# Mutating a nanobody against a Clostridium DUF4325 protein

The target is a DUF4325 domain-containing protein from Clostridium, and the sequence shown may be a single domain of it. The binding site spans helices, strands and their connecting loops.

Target sequence: MKEIIVRDILKSNVAISKDDGDIVFNQIKTEIENKNSILIDFKNIDLINTAFLNNAIGKIYFIPIEKRMDTTVRIVNFPLEVMELLEEVINTAKEKASITEDA

Starting nanobody: QVQLQESGGGLVAAGGSLRLSCAASGNTSNINSMGWYRQAPGKERELVASISYAGSTEYADSVKGRFTISRDNAKNTVYLAMASLKPEDTAVYYCAASEAVFVPFRPPGEEDMDYWGQGTQVTVSS

Here is the predicted structure of the unmutated complex.
């Protein structure tokens, strides 16, 4: 299992930009394409928004399912005060991807 | 360092209802996801329902519309309301919890959970 520490990638306690989201997503995508399961660690991240989360996490559901079906993605140490935001991003992305893949 | 205790199992006639409860104790501040799995004789353990800290739910297709998972975060307790029970629902039902938020491509499997209860038997007679 590959650990991705968001604070170390961004070198910042702040995760609010789309560009930073894409940086994190690109590392996730690389590991999924290598058939590695992933632990994404949000320790020491103080400020997070939907722009970052959509690009970093939401885009995972749009990787072709045949590339990602054998991997797991877990998120740990996510700030509780924004947990509902994370879950909304995940659920929205799942619904959009499910529509395109279930047809 | 988390202990899960199931209750509410038993024998019930087909078409009947049961409500399972699972209380978490110990160092519970990091629990994010909780859920119910079941194992029938000769079969692998399968997800029945899961619920996140924020209340997002997932159900196995075989129980949709009949089972409802709910959660009381203040009590660290998860519930499974089972209605319209069928003999094929007969199994040992296990409570499970994880410290992780899952980004699942499929329903979470047993390897995705960090903590397990001892299980409670549900038997549905015809």
């Amino acid at each position: 299992m590959k650990e991705i520490i968001v604070r170390d990638i961004l070198k910042s306690n702040v995760a609010i930009s789309k560009d930073d989201g894409d940086i994190v997503f690109n590392q996730i995508k690389t590991e999924i394409e290598n058939k590695n399961s992933i632990l994404i660690d949000f320790k020491n991240i103080d400020l997070i928004n939907t722009a970052f989360l959509n690009n970093a996490i939401g885009k995972i559901y749009f990787i072709p399912i045949e590339k990602r079906m054998d991997t797991t993605v877990r998120i740990v140490n996510f700030p509780l005060e924004v947990m509902e935001l994370l879950e909304e991003v995940i659920n929205t992305a799942k619904e959009k991807a499910s529509i395109t893949e279930d047809a | 360092q988390v202990q899960l205790q199931e209750s509410g199992g038993g024998l019930v006639a087909a078409g009947g209802s049961l409500r399972l409860s699972c209380a978490a104790s110990g160092n519970t501040s990091n629990i994010n996801s909780m859920g119910w799995y079941r194992q029938a004789p000769g079969k692998e353990r399968e997800l029945v329902a899961s619920i996140s800290y924020a209340g997002s739910t997932e159900y196995a297709d075989s129980v949709k519309g009949r089972f409802t998972i709910s959660r009381d975060n203040a009590k660290n307790t998860v519930y499974l309301a089972m209605a319209s029970l069928k003999p094929e629902d007969t199994a040992v039902y296990y409570c499970a919890a994880s410290e992780a938020v899952f980004v699942p491509f499929r329903p979470p499997g047993e390897e995705d959970m960090d903590y397990w209860g001892q299980g409670t038997q549900v038997t549905v007679s015809s």

Residues are numbered sequentially along each chain, with no antibody numbering scheme. All structures are computed, and each verdict comes from a predicted interface score rather than a measured affinity. Every step mutates the best design so far and is compared with it.

## 1. S56H

The binder's S56, in CDR2, hydrogen-bonds to target E87 and N91. What does S56H do?

The mutant is superior by the score and is carried forward. H56 keeps both bonds and also rests against both residues, although binder D112 loses its backbone bond to target R74. A polar side chain with more surface than serine probably suits this spot.

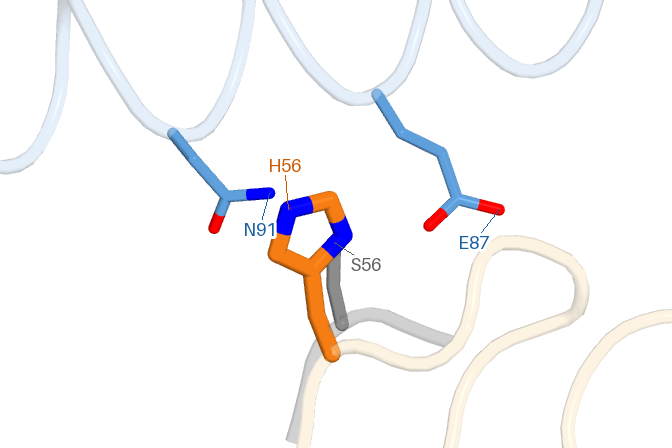
S56H beside target E87 and N91, with the old side chain gray, the new one orange and target residues blue. These views use one predicted model apiece and draw its polar contacts as dashes; the text follows the consensus of the predictions, so the two can differ.

## 2. P104K

In CDR3, the backbone of binder P104 hydrogen-bonds to target Y61. How does P104K compare?

By the score it is superior, so K104 stays. The backbone bond persists while the neighbors shift: binder V103 reaches target I60, and binder F105 trades target I60, T71 and V73 for A97. Lysine forms no salt bridge, so removing proline's constraint may simply let the loop settle better.

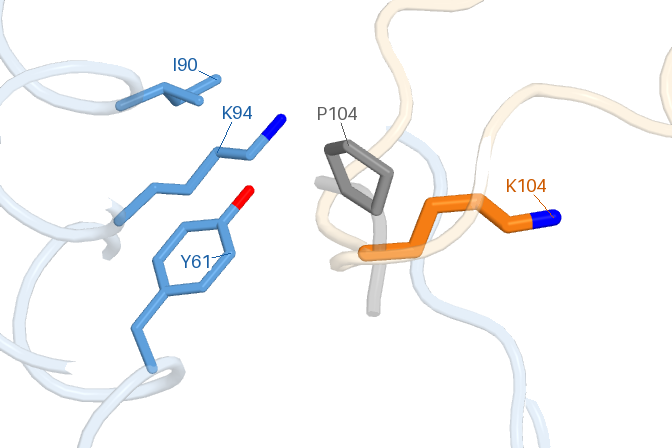
P104K with target Y61, I90 and K94.

## 3. S52M+V101T

Binder S52, in CDR2, hydrogen-bonds to target E87. Binder V101, in CDR3, pairs backbone to backbone with target I75 and contacts M83 and L86. What comes of S52M+V101T?

The pair proves superior, and both mutations are kept. M52 lies against E87, which gains backbone bonds from binder G55 and H56. T101 holds I75 and L86 but releases M83, now touched by binder A54. CDR2 may be better seated, though this step cannot divide the credit.

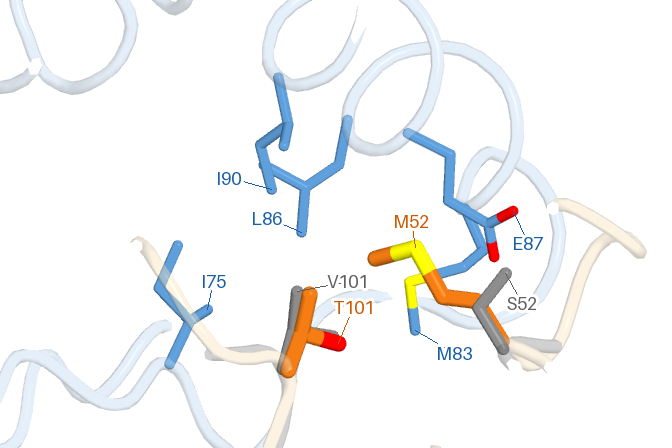
S52M+V101T among target I75, M83, L86, E87 and I90.

## 4. E99D

The binder's E99, in CDR3, only grazes target I75 and V76. Does E99D make a difference?

It does: the design is superior by the score and becomes the best so far. D99 is just as peripheral, but binder D112 recovers its backbone bond to target R74. The shorter acid may act indirectly, through loop shape.

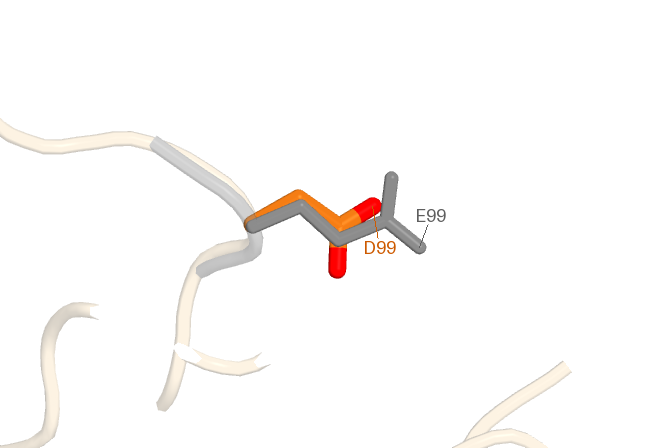
E99D, with no target residue near enough to draw.

## 5. F105G

Binder F105, in CDR3, leans on target Y61, R68 and A97. What happens with F105G?

The result is far inferior, and the mutation is dropped. G105 merely brushes R68, and binder A54 loses target M83. Glycine probably hurts by providing no replacement contact while making the loop more flexible.

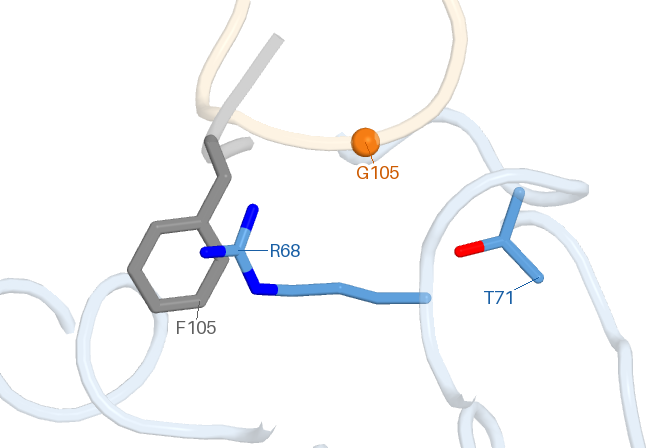
F105G near target R68 and T71, with the old binder overlaid on the new pose.

## 6. Y53R

In CDR2, binder Y53 covers target L80 and M83, and its backbone bonds to E87. How does Y53R fare?

The score judges it inferior, so tyrosine stays. R53 keeps the same partners, while binder A54 loses M83. The contacts explain little, but an aromatic ring plausibly suits this nonpolar patch better than a flexible, charged chain.

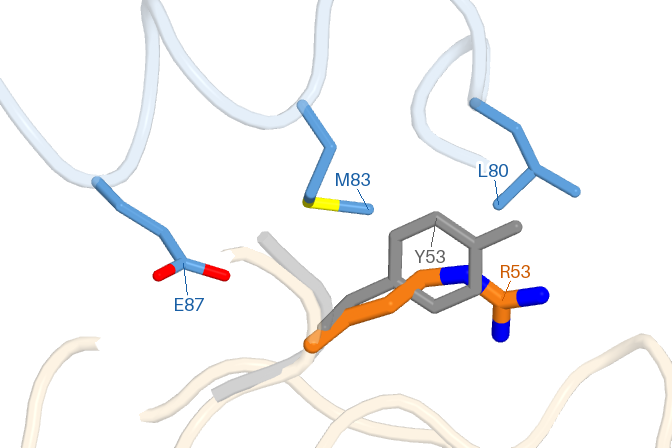
Y53R with target L80, M83 and E87.

## 7. S29W

Binder S29, in CDR1, makes only glancing contact with target L80. What is the effect of S29W?

The score is essentially unchanged, and the mutation is not kept. W29 also just skims L80, suggesting that this position lies too far out for extra bulk to count.

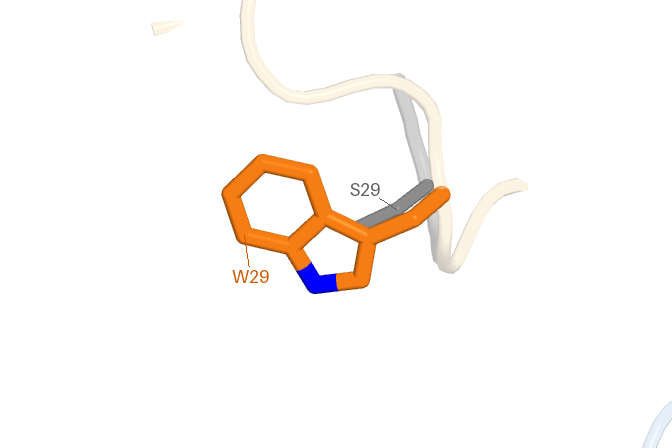
S29W, with no target residue close enough to show.

## 8. V103I

Binder V103, in CDR3, pairs with the backbone of target V73 and nestles among I60, Y61, V73 and I75. Where does V103I leave the design?

It is far inferior by the score, and valine is retained. I103 additionally reaches target I57 and I90, and binder F105 gains I60. However, binder K104 loses its bond to target Y61, F105 loses A97, and binder A54 loses M83. The extra carbon may overfill the pocket and displace the loop: more contacts need not mean a better fit.

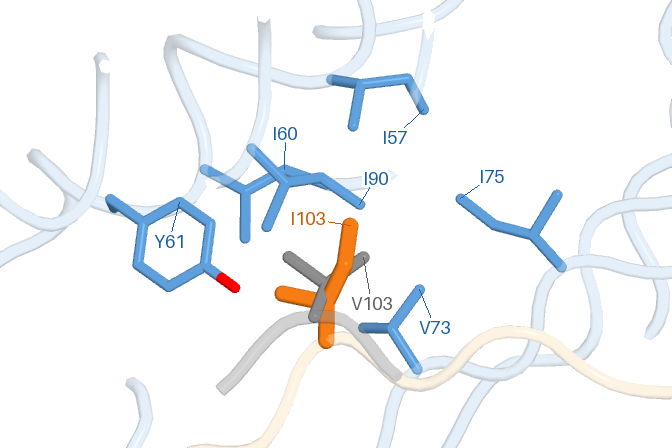
V103I among target I57, I60, Y61, V73, I75 and I90.

## 9. Y53R+F105A

Binder Y53 still meets target L80, M83 and E87, and binder F105 meets Y61, R68 and A97. What does Y53R+F105A yield?

It scores about level with the best design so far, and neither mutation is adopted. R53 keeps tyrosine's partners, while A105 moves to target I65 and M69. Binder V103, K104 and R106 gain target I90, T72 and M69 respectively, though V103 loses I75 and K104 its bond to Y61. Since Y53R alone is inferior, F105A appears to compensate, perhaps by repositioning the loop.

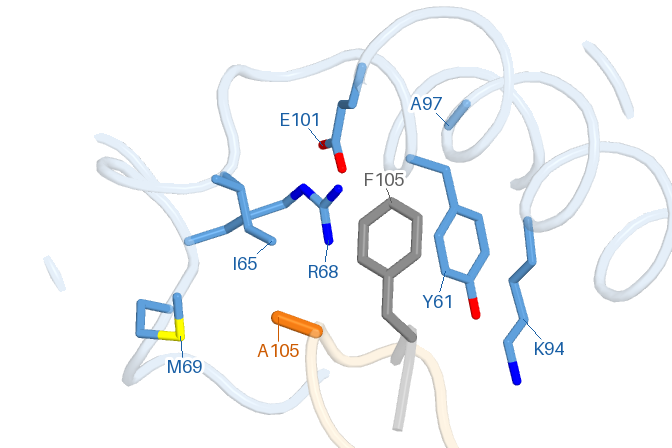
F105A, with target residues including Y61, I65, R68 and M69.

## 10. M52K+F105K

Binder M52 rests on target E87, and binder F105 on Y61, R68 and A97. How does the design respond to M52K+F105K?

This variant is far inferior and is discarded. K52 touches E87 without a salt bridge. K105 forms one with target E101 but abandons phenylalanine's contacts. Binder H56 loses its backbone bond to E87, and binder A54 loses target M83. Charge may be a poor substitute for nonpolar contact, but neither lysine can be blamed individually.

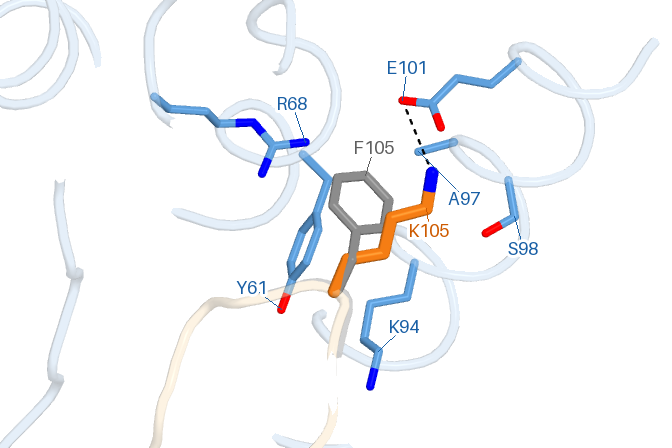
F105K, with target residues including Y61, R68, A97 and E101.

## 11. H56T+F105A

Binder H56 hydrogen-bonds to target E87 and touches N91, while binder F105 lies against Y61, R68 and A97. What follows from H56T+F105A?

The combination is superior by the score, and both mutations go forward. T56 bonds to E87 and N91 and keeps close contact with N91. A105 meets target I65 and M69, with the same CDR3 rearrangement as in step 9. That step hints that alanine contributes, but neither mutation is tested alone.

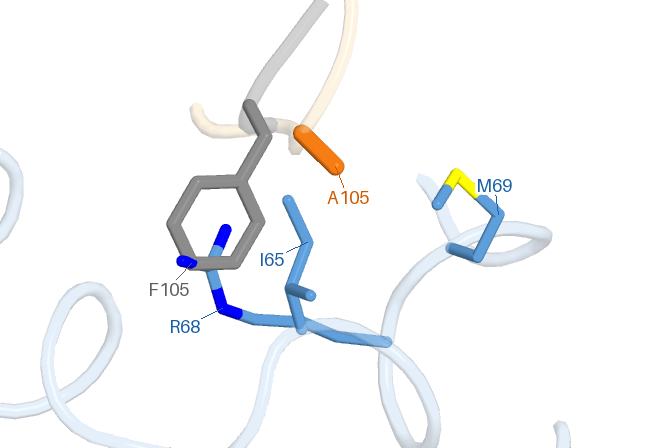
F105A near target I65, R68 and M69, with the old binder overlaid on the new pose.

## 12. T101H

Binder T101 pairs with the backbone of target I75 and touches L86. What does T101H bring?

The mutant is far inferior, so threonine remains. H101 keeps those contacts and adds target M83 and a hydrogen bond to E87, but binder M52 loses a contact with target I90. The ring may crowd a space suited to compact, branched valine or threonine, which also favor a strand-like backbone.

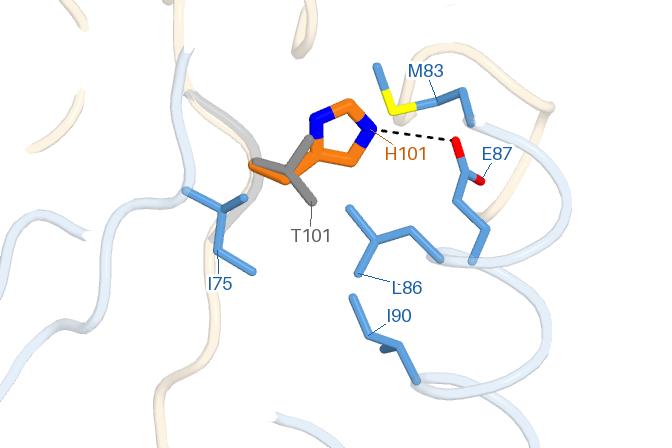
T101H among target I75, M83, L86, E87 and I90.

## 13. M52S

Binder M52 now spans target E87 and I90. What happens when M52S restores the starting residue?

By the score the reversion is far inferior, and it is rejected. S52 regains its hydrogen bond to E87 but misses I90. Binder G55 and T56 lose their backbone bonds to E87, and binder A54 loses target M83. This isolates methionine's value in the current design, probably as a nonpolar support for CDR2.

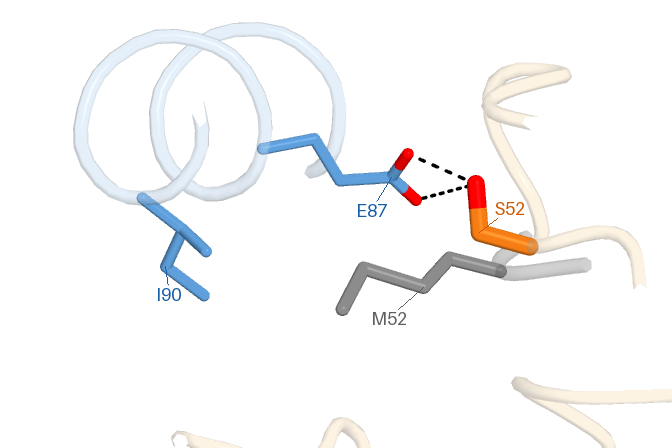
M52S beside target E87 and I90.

## 14. Y53R+D99N

Binder Y53 contacts target L80, M83 and E87, while binder D99 sits at the fringe of I75 and V76. How does Y53R+D99N compare?

It comes out inferior, and both mutations are dropped. The new residues keep the old partners, but binder M52, T56 and A105 lose close contact with target I90, N91 and M69 respectively. Given step 6, arginine could account for the decline, leaving the role of D99's charge unresolved.

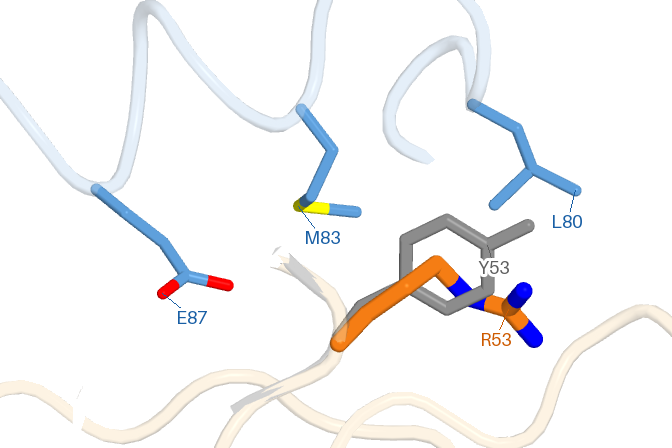
Y53R alongside target L80, M83 and E87.

## 15. F102V

In CDR3, binder F102 lies against target R74. What does F102V do?

The score finds it far inferior, and phenylalanine stays. V102 only brushes target Y61, V73 and R74. Binder S98 loses a hydrogen bond to R74, and binder M52 and V103 both lose target I90. The aromatic face probably holds the arginine in a way that valine cannot.

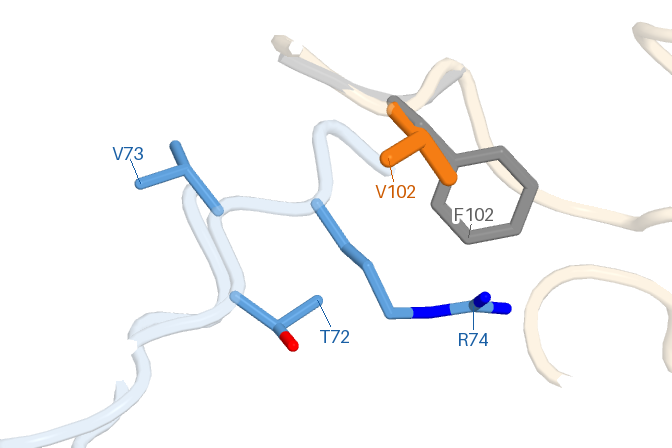
F102V near target T72, V73 and R74.

## 16. Y53H+F102V

Binder Y53 meets target L80, M83 and E87, and binder F102 meets R74. What is the result of Y53H+F102V?

The pair is far inferior and is not kept. H53 preserves tyrosine's contacts, while V102 again makes little contact. Binder N32 gains target M83 and binder V103 regains I75, but binder M52 loses I90, and CDR2's hold on E87 and N91 thins. F102V alone causes a large decline, so histidine's own effect is unclear.

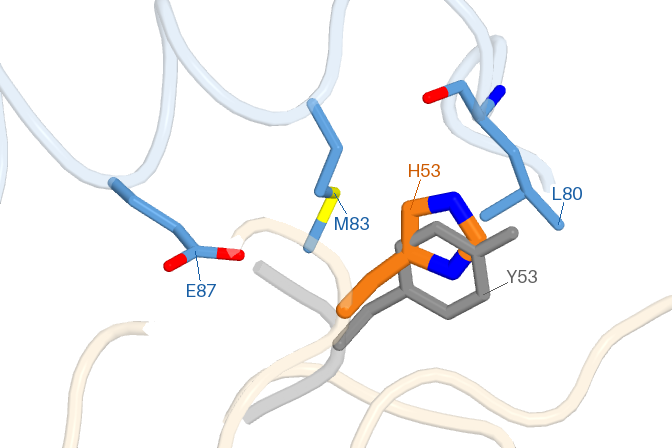
Y53H with target L80, M83 and E87.

## What the target wants from a binder

The best design overall comes from step 11 and carries S52M+S56T+E99D+V101T+P104K+F105A. It is far superior to the start by the score, and its interface is predicted with confidence.

Final nanobody: QVQLQESGGGLVAAGGSLRLSCAASGNTSNINSMGWYRQAPGKERELVASIMYAGTTEYADSVKGRFTISRDNAKNTVYLAMASLKPEDTAVYYCAASDATFVKARPPGEEDMDYWGQGTQVTVSS

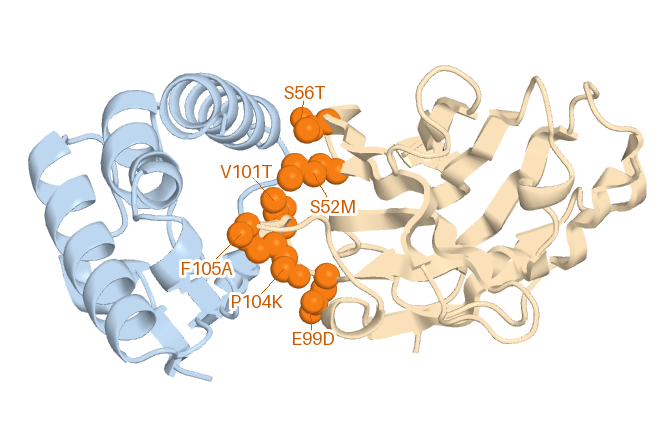
The final complex, with the target pale blue, the binder pale orange and side chains that differ from the start as orange spheres.

In CDR3, the predictions favor backbone pairing with target I75 and V73 through compact, branched residues: threonine at binder 101 and valine at 103. Between them, binder 102 favors an aromatic ring against target R74, which also forms a salt bridge with the untested binder D114. Aspartate at binder 99 and lysine at 104 seem to help through loop shape. Alanine at 105, tested only in combinations, fits beside target I65 and M69.

In CDR2, the predictions favor methionine at binder 52 against target E87 and I90, tyrosine at 53 over L80 and M83, and a hydrogen-bonding residue such as threonine at 56 for E87 and N91. Binder backbone bonds from 53 through 56 surround E87, and binder E58, also untested, pairs with target K94.

The predictions argue against extra bulk at binder 101 or 103, serine at 52, arginine at 53, valine at 102, glycine at 105, and lysines at 52 and 105 together. Added bulk at the outlying binder position 29 brings no predicted benefit.